Designing a minibinder against a Pseudomonas antitoxin

A tryptophan marked the site, set in a helix among leucine and isoleucine side chains and flanked by loops with exposed backbone. It belonged to the target, a Pseudomonas toxin-antitoxin system antitoxin component of the TIGR02293 family. All the structures and outcomes here came from computation, and none from experiment.

The target sequence was: MSSSRQAQQFCSDSSSPLEALLNGREAASGSYSVYKLVESLTFDDLARMARAADESRESQMVAAVLGVSPSTVRRRFKHPGKLLNPDQGGRALRFSQVLTKAQDILGDRLTASRWFFEPAIGLGGEAPARLLLNPFGYELVVDLMTRIEYGVYH

The starting binder, 69 residues long, was: NDDDDSDWSEEKIKKMLYNNEQRYFLMHRLRKKIKKSGGKDSDKKYKALLKLLDENPEEAVKEIKKALQ

A model of the two together, with the target as the first chain:
């Protein structure tokens, strides 16, 4: 009875987007492990990550990762076990990592989600979600989060 | 250049909240300050301030100022 995982999961609204994406998989600890992880991600993993971040934006977030419209996601999400292609898997991982860190910094799931989709002056007027479609954009988003967490702001 | 713990005016807080980027800097500072105060309900206090900010921004500014002092 005590320390049962089901009892611990009873209060599960604290699951991070990264934890939701991984779904019990161990965190990758090297470049090859990350590569193999990304190749294992499914549409269902992505949907679960999106719900953990913000249920009201699930379609929007899934659509951004898949590279399709939100209405297409709602109409055509019929193969939850299908693998993401490598680009989609990489975007899913980047989204989950950034959203998890943002939740840690901002202390609120929905606040992090709003930040994620809002244009930012420090990102040249682009939203974090937009820049994460490109690996070079990831570094810019990480730099912004570092400034929020540790920097001095006028 | 106001990164030290100088006095927080309601006008400064309001200005930061209405700037889409400065808002998040302020929110992080607020959260850290509430956690550093060490109360057993620090997360609840922070979440209550976020809810108040959505519901009554003018009152929220006053409460944020108190929390940052």
């Amino acid at each position: 009875m005590s320390s049962s995982r089901q009892a611990q999961q009873f209060c599960s609204d604290s699951s991070s987007p990264l934890e939701a994406l991984l779904n019990g998989r161990e965190a990758a600890s090297g470049s090859y492990s990350v590569y193999k992880l990304v190749e294992s991600l499914t549409f269902d993993d992505l949907a679960r990550m999106a719900r953990a971040a913000d249920e009201s934006r699930e379609s929007q977030m899934v659509a951004a990762v898949l590279g399709v419209s939100p209405s297409t996601v709602r109409r055509r999400f019929k193969h939850p076990g299908k693998l993401l292609n490598p680009d989609q898997g990489g975007r899913a991982l980047r989204f989950s990592q950034v959203l998890t860190k943002a939740q840690d910094i901002l202390g609120d799931r929905l606040t992090a989600s709003r930040w994620f989709f809002e244009p930012a002056i420090g990102l040249g007027g682009e939203a974090p979600a937009r820049l994460l479609l490109n690996p070079f954009g990831y570094e810019l988003v990480v730099d912004l989060m570092t400034r929020i967490e540790y920097g001095v702001y006028h | 250049n106001d990164d030290d713990d100088s006095d927080w005016s309601e006008e400064k807080i309001k200005k930061m909240l209405y700037n889409n980027e400065q808002r998040y800097f302020l929110m992080h500072r607020l959260r850290k300050k509430i956690k550093k105060s060490g109360g057993k309900d620090s997360d609840k206090k922070y979440k209550a301030l976020l809810k108040l900010l959505d519901e009554n921004p003018e009152e929220a500014v006053k409460e944020i100022k108190k929390a940052l002092q």

The binder's second helix laid Tyr24 against that tryptophan, the target's Trp115, and His28 against the target's Ile105 and Ile148. Its third helix brought Tyr46 to the target's Leu106 and Gly107. Each candidate was built on the best design so far, the incumbent, and compared with it. All replacements were in the binder, and residues numbered above 100 are always the target's.

We began with Asn20Arg/Arg31Lys, and the predicted grip on the target loosened sharply. Asn20 had only grazed Glu118 and Pro119, while Arg31 had hydrogen-bonded to the Asp104 backbone and rested on Gly107. The candidate could not be placed reliably, so the fault could have lain with either replacement.

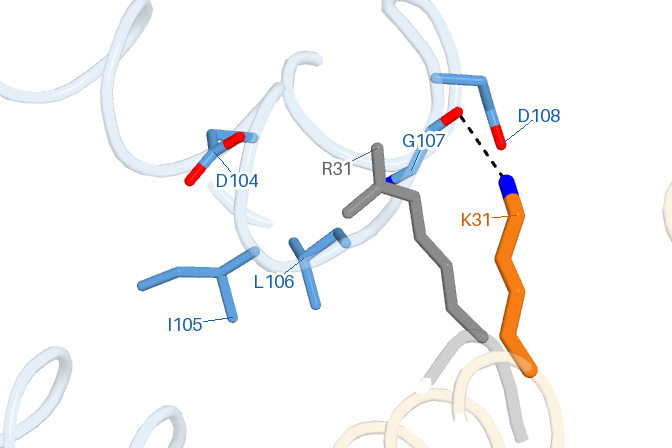
Arg31Lys near the target's Asp104 and Gly107, with the old side chain gray, the new one orange and target residues blue. Dashes in these pictures mark polar contacts in a single prediction; the text counts only contacts that most of the models share.

The model suggested that Gln22Val/Phe25Val left affinity lower than before. Gln22 had made no lasting contact, but Phe25 had leaned on Tyr153. No dependable pose emerged, though short, branched valine may have been unable to reach that ring.

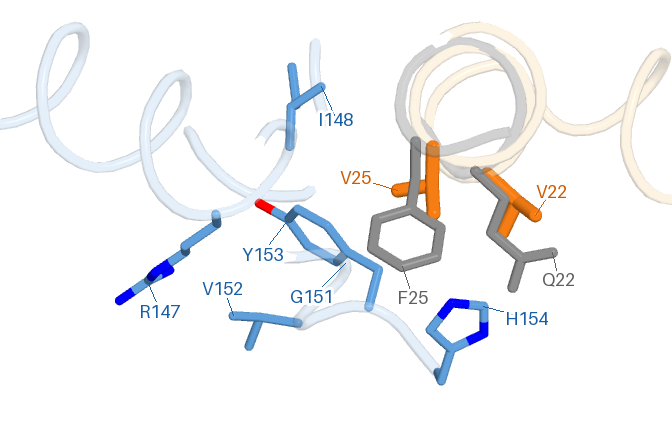
Gln22Val/Phe25Val near the target's Gly151 and Tyr153.

Phe25Tyr/Met27Leu was predicted to improve binding, and became the incumbent. Tyr25 kept the contact with Tyr153 and added Gly151, while Leu27 only brushed Thr111, where methionine had nestled. The binder's Arg31 gained a hydrogen bond to the Ile105 backbone, and its Lys47 eased off Asp108. Neither replacement could claim the gain alone.

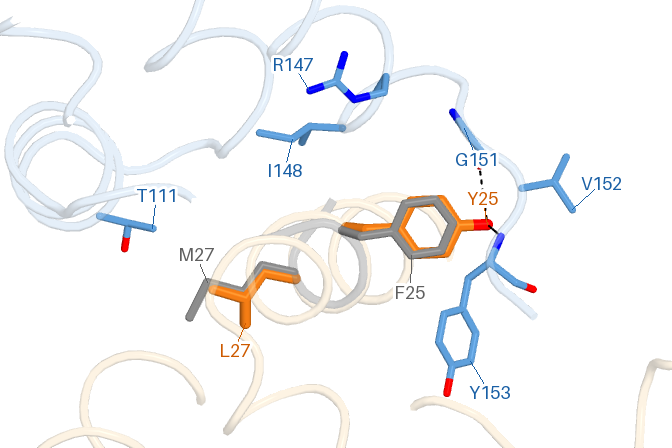
Phe25Tyr/Met27Leu with the target's Thr111, Gly151 and Tyr153.

If Tyr25Lys/Tyr46Gln were tested, it would be expected to finish far behind the incumbent. Tyr25 had covered Gly151 and Tyr153, and Tyr46 had lain on Leu106 and Gly107, hydrogen-bonding to the Leu106 backbone. Trading both rings for flexible polar chains plausibly cost too much packing, and no convincing complex formed.

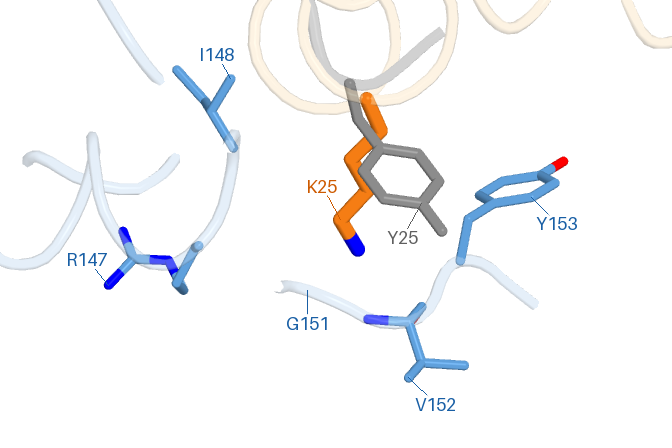
Tyr25Lys, laid onto the earlier pose, near the target's Gly151 and Tyr153.

With Arg31Glu/Lys47Ile, the computed grip weakened greatly. Arg31 had donated hydrogen bonds to the backbone of Asp104 and Ile105, and Lys47 had hovered by Gly107 and Asp108. The new pose was uncertain, but adding negative charge and removing positive charge beside these aspartates may have repelled the target.

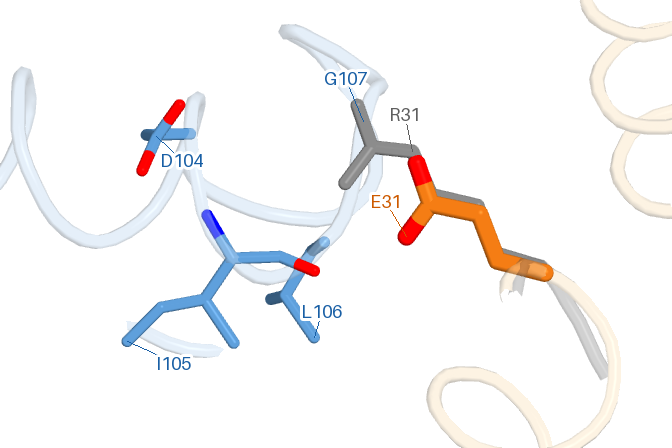
Arg31Glu, laid onto the earlier pose, near the target's Asp104 and Ile105.

For Lys12Ile/Leu50Ile, the model pointed to reduced affinity. Position 12, in the binder's first helix, stayed off the target. Leu50 had sat against Asp108, whereas isoleucine merely skimmed Asp108 and Thr111, and Arg31 lost its bond to Ile105. Branching closer to the backbone may have spoiled the fit.

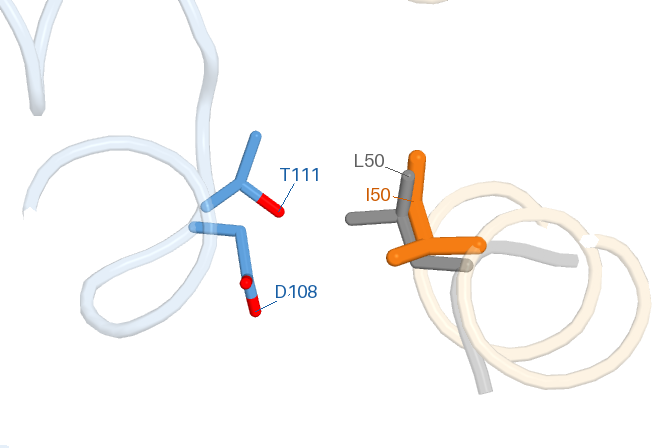
Leu50Ile beside the target's Asp108 and Thr111.

Lys12Trp/Tyr25Met made little difference to predicted binding, and the incumbent stayed. Trp12 found no steady partner. Met25 gave up Gly151 but settled against Arg147, Ile148 and Tyr153, with its backbone hydrogen-bonded to Tyr153. A long nonpolar chain could apparently stand in for a ring here.

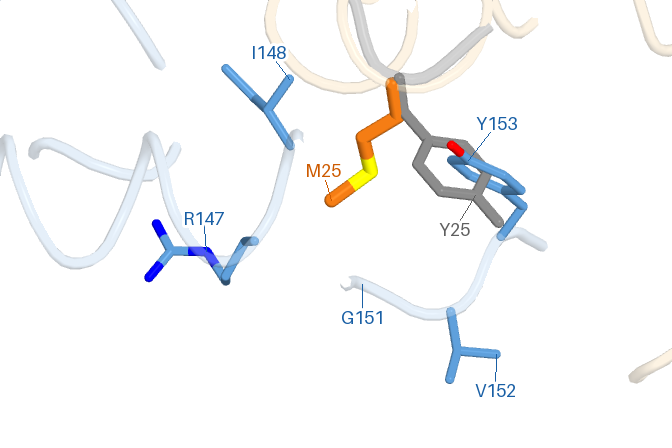
Tyr25Met among the target's Arg147, Ile148 and Tyr153.

Put to a test, Gln22His/Tyr24Ile would be predicted to trail the incumbent badly. His22 added a hydrogen bond to Tyr153, which Gln22 had by now been touching. Ile24 kept Leu106, Trp115 and Ile148 and picked up Ile105, but lost tyrosine's contact with Thr111 and its hydrogen bond to Glu118. The binder's Asn20 shifted from Pro119 to Trp115 and Glu118, and His28 let go of Glu149. Hydrophobic bulk alone seemed a poor substitute for tyrosine's reach and hydroxyl.

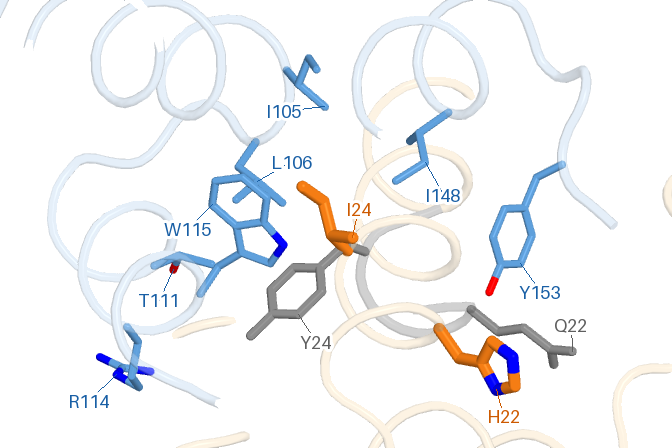
Gln22His/Tyr24Ile with the target's Leu106, Thr111, Trp115, Ile148 and Tyr153.

Under Glu21Tyr/Asp54Glu, the modelled grip slackened. Glu21 had touched Leu144 and formed a salt bridge with Arg147. Tyrosine spread over both, along with Ile148 and Tyr153, but carried no charge. Since position 54 kept its salt bridge to Arg114, losing the acid at 21 was the likelier cause.

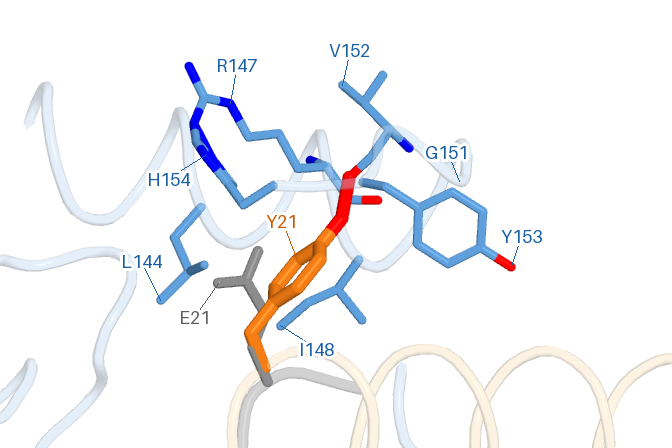
Glu21Tyr against the target's Leu144, Arg147, Ile148 and Tyr153.

According to the model, Lys12Glu/Tyr25Phe left affinity about where it was, and it was not kept. Glu12 stayed clear of the target, while Phe25 held Gly151 and Tyr153 and reached Ile148. The binder's Lys47 gained a salt bridge to Asp108, and Asn20 lost its hydrogen bond to the Pro119 backbone.

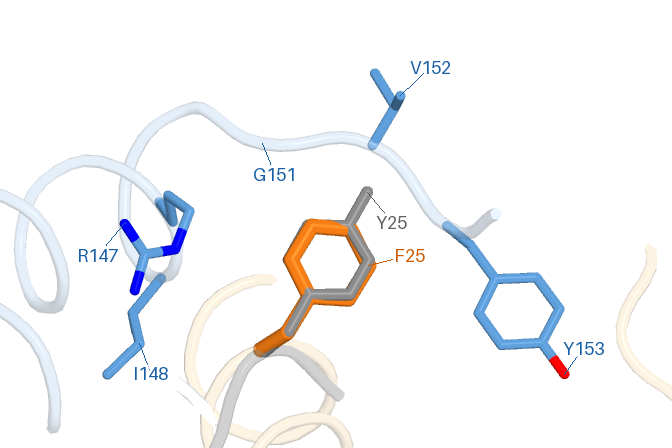
Tyr25Phe beside the target's Ile148, Gly151 and Tyr153.

Lys12Gln/Tyr25Phe was expected to have no real effect on binding, and was set aside. Gln12 made no steady contact, Phe25 rested only on Gly151, and Arg31 lost its bond to Ile105. The hydroxyl at 25 thus looked dispensable, hinting that Leu27 had contributed to the earlier gain.

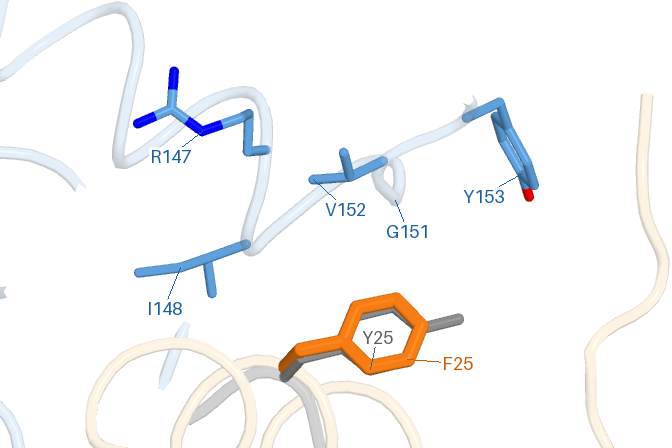
Tyr25Phe near the target's Gly151 and Tyr153.

Were Gln22Phe/His28Lys tested, it should fall well short of the incumbent, by the prediction. Gln22 had touched Tyr153. His28 had fitted against Ile105, Ile148 and Glu149, hydrogen-bonding to the backbone of both Ile105 and Glu149. Lysine probably could not copy that compact bridge, although the candidate gave no trustworthy pose to check.

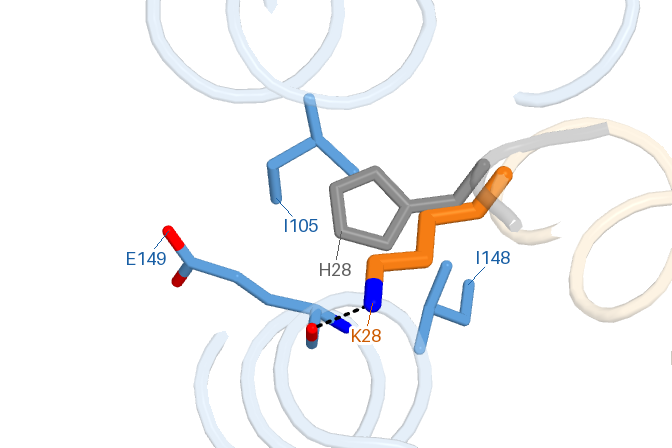
His28Lys among the target's Ile105, Ile148 and Glu149.

With Glu21Ala/Leu27Phe, the predicted hold became much looser. Alanine removed the acid that had paired with Arg147, and phenylalanine put a bulky ring where leucine had just reached Thr111. Either might have hurt, and the binder's position was left unresolved.

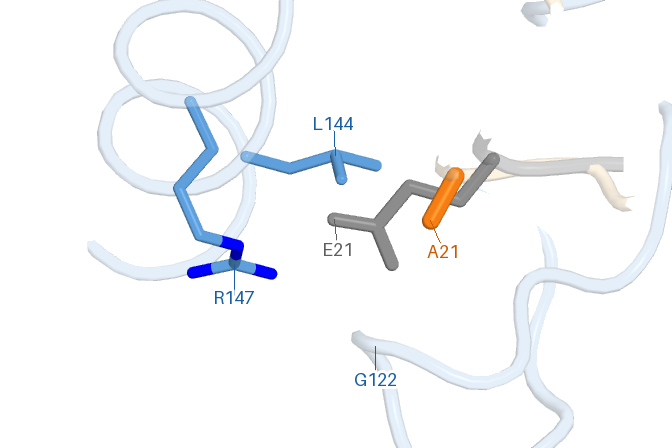
Glu21Ala, laid onto the earlier pose, near the target's Leu144 and Arg147.

The model indicated that Tyr46Trp/Lys47Pro left affinity far lower. Trp46 preserved the hydrogen bond to the Leu106 backbone and the contact with Gly107, but no longer lay against Leu106. Pro47 lost lysine's light touch on Gly107 and Asp108, and Arg31 released Ile105. Proline, lacking a backbone hydrogen to donate, may also have distorted the third helix.

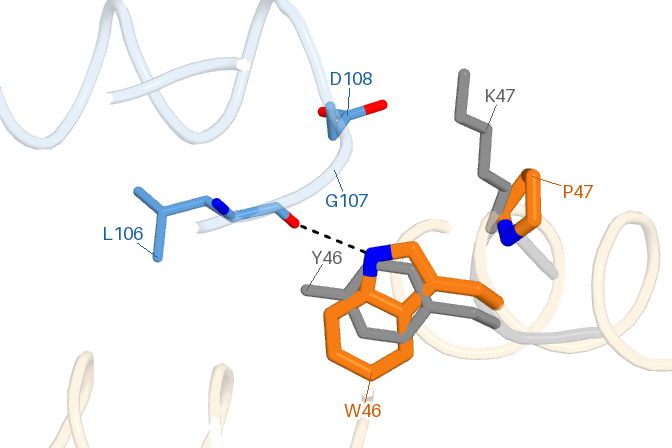
Tyr46Trp/Lys47Pro beside the target's Leu106, Gly107 and Asp108.

Arg31Tyr/Lys32Glu was predicted to strengthen binding, and took over as the incumbent. Tyr31 gave up arginine's hydrogen bonds to Asp104 and Ile105 and lay across Leu106 and Gly107. Since glycine has no side chain, a flat ring may fit especially closely there. Position 32 had no steady contact before or after, though its charge could have mattered. The binder's Lys47 gained a salt bridge to Asp108, while Asn20 parted from Pro119 and Asp54 from Arg114.

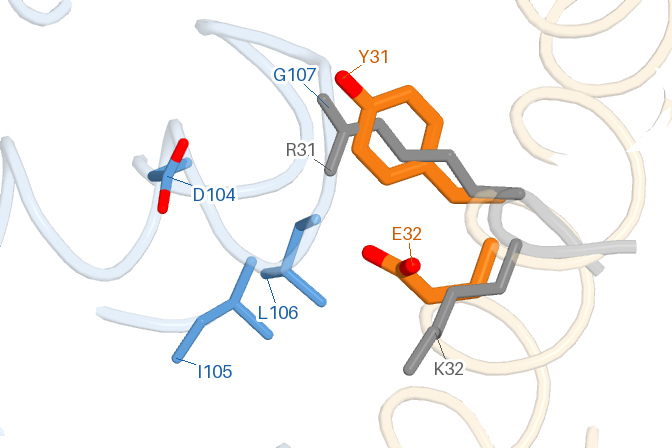
Arg31Tyr/Lys32Glu near the target's Asp104, Leu106 and Gly107.

If Tyr46Lys/Leu50Ile were tested, it would be expected to lag far behind the new incumbent. It removed the ring on Leu106 and Gly107 and the leucine on Asp108, and no credible pose remained. Ile50 had featured in a milder loss before, so losing Tyr46 plausibly deepened this one.

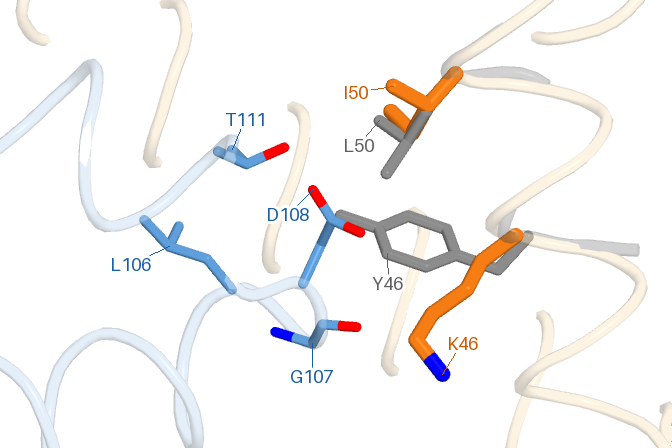
Tyr46Lys/Leu50Ile, laid onto the earlier pose, near the target's Leu106, Gly107 and Asp108.

With Glu21Asp/Asp43Val, the computed grip tightened, and this candidate became the incumbent. Glu21 had by then been hydrogen-bonding to the Gly122 backbone. The shorter aspartate bonded to the backbone of both Ile121 and Gly122, and nestled against Ile121. Asp43 had scarcely met Gly107, whereas Val43 found a nonpolar partner in the target's Phe10. Asn20 regained Pro119, Asp54 regained Arg114, and Tyr25 touched Gly151. Either replacement, or both, could have driven the gain.

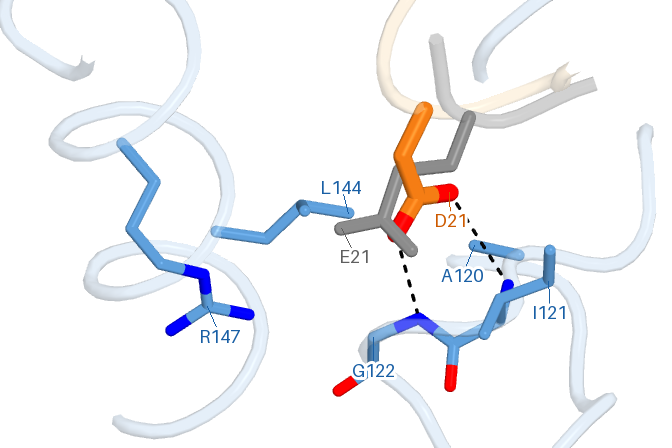
Glu21Asp beside the target's Ile121 and Gly122.

The model suggested that Lys47Arg/Leu50Tyr left affinity much lower than before. Lys47 had been hydrogen-bonding to the backbone of the target's Phe10 and Gly107 and pairing with Asp108, on which Leu50 rested. Larger side chains may have crowded this corner, but without a reliable pose that remained a guess.

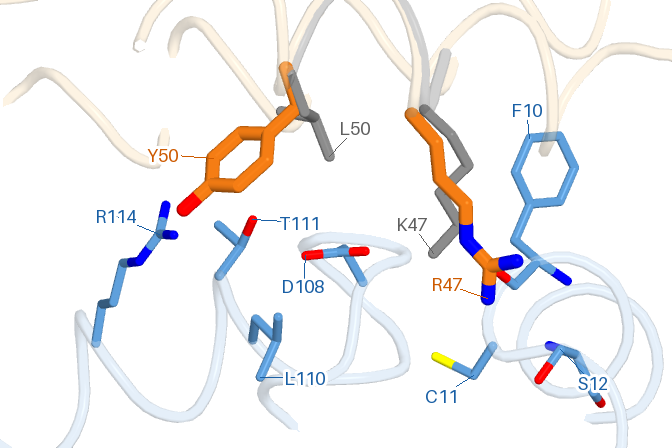
Lys47Arg/Leu50Tyr, laid onto the earlier pose, near the target's Phe10 and Asp108.

The best design overall carried Glu21Asp/Phe25Tyr/Met27Leu/Arg31Tyr/Lys32Glu/Asp43Val. It was predicted to bind far better than the start, with a confidently modelled interface.

Its sequence was: NDDDDSDWSEEKIKKMLYNNDQRYYLLHRLYEKIKKSGGKDSVKKYKALLKLLDENPEEAVKEIKKALQ

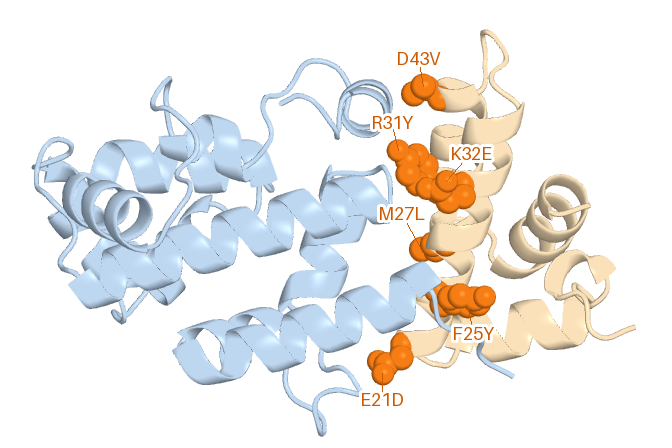
The final complex, with the target pale blue, the binder pale orange and side chains that differ from the start as orange spheres.

So what did this target want from a binder? At the centre, the predictions favored Tyr24, for its ring against Leu106 and Trp115 and its hydrogen bond to Glu118, and His28, bridging the backbone of Ile105 and Glu149. They favored tyrosines at 31 and 46 over Leu106 and Gly107, both also reaching the target's Phe10, as did the nonpolar Val43. Position 25 accepted tyrosine, phenylalanine or methionine near Tyr153.

Around the edge, they favored a short acid at 21 for the Ile121 and Gly122 backbone, Lys47 and Leu50 at Asp108, and an acid at 54 facing Arg114. Position 12, off the interface, tolerated varied side chains.

The changes to avoid were dropping the acid at 21, replacing Tyr24, His28 or Tyr46, valine or lysine at 25, an acid at 31, proline in the third helix, and reshaping the side chains at 47 and 50. Because replacements came in pairs, each of these preferences remained an inference from the predictions.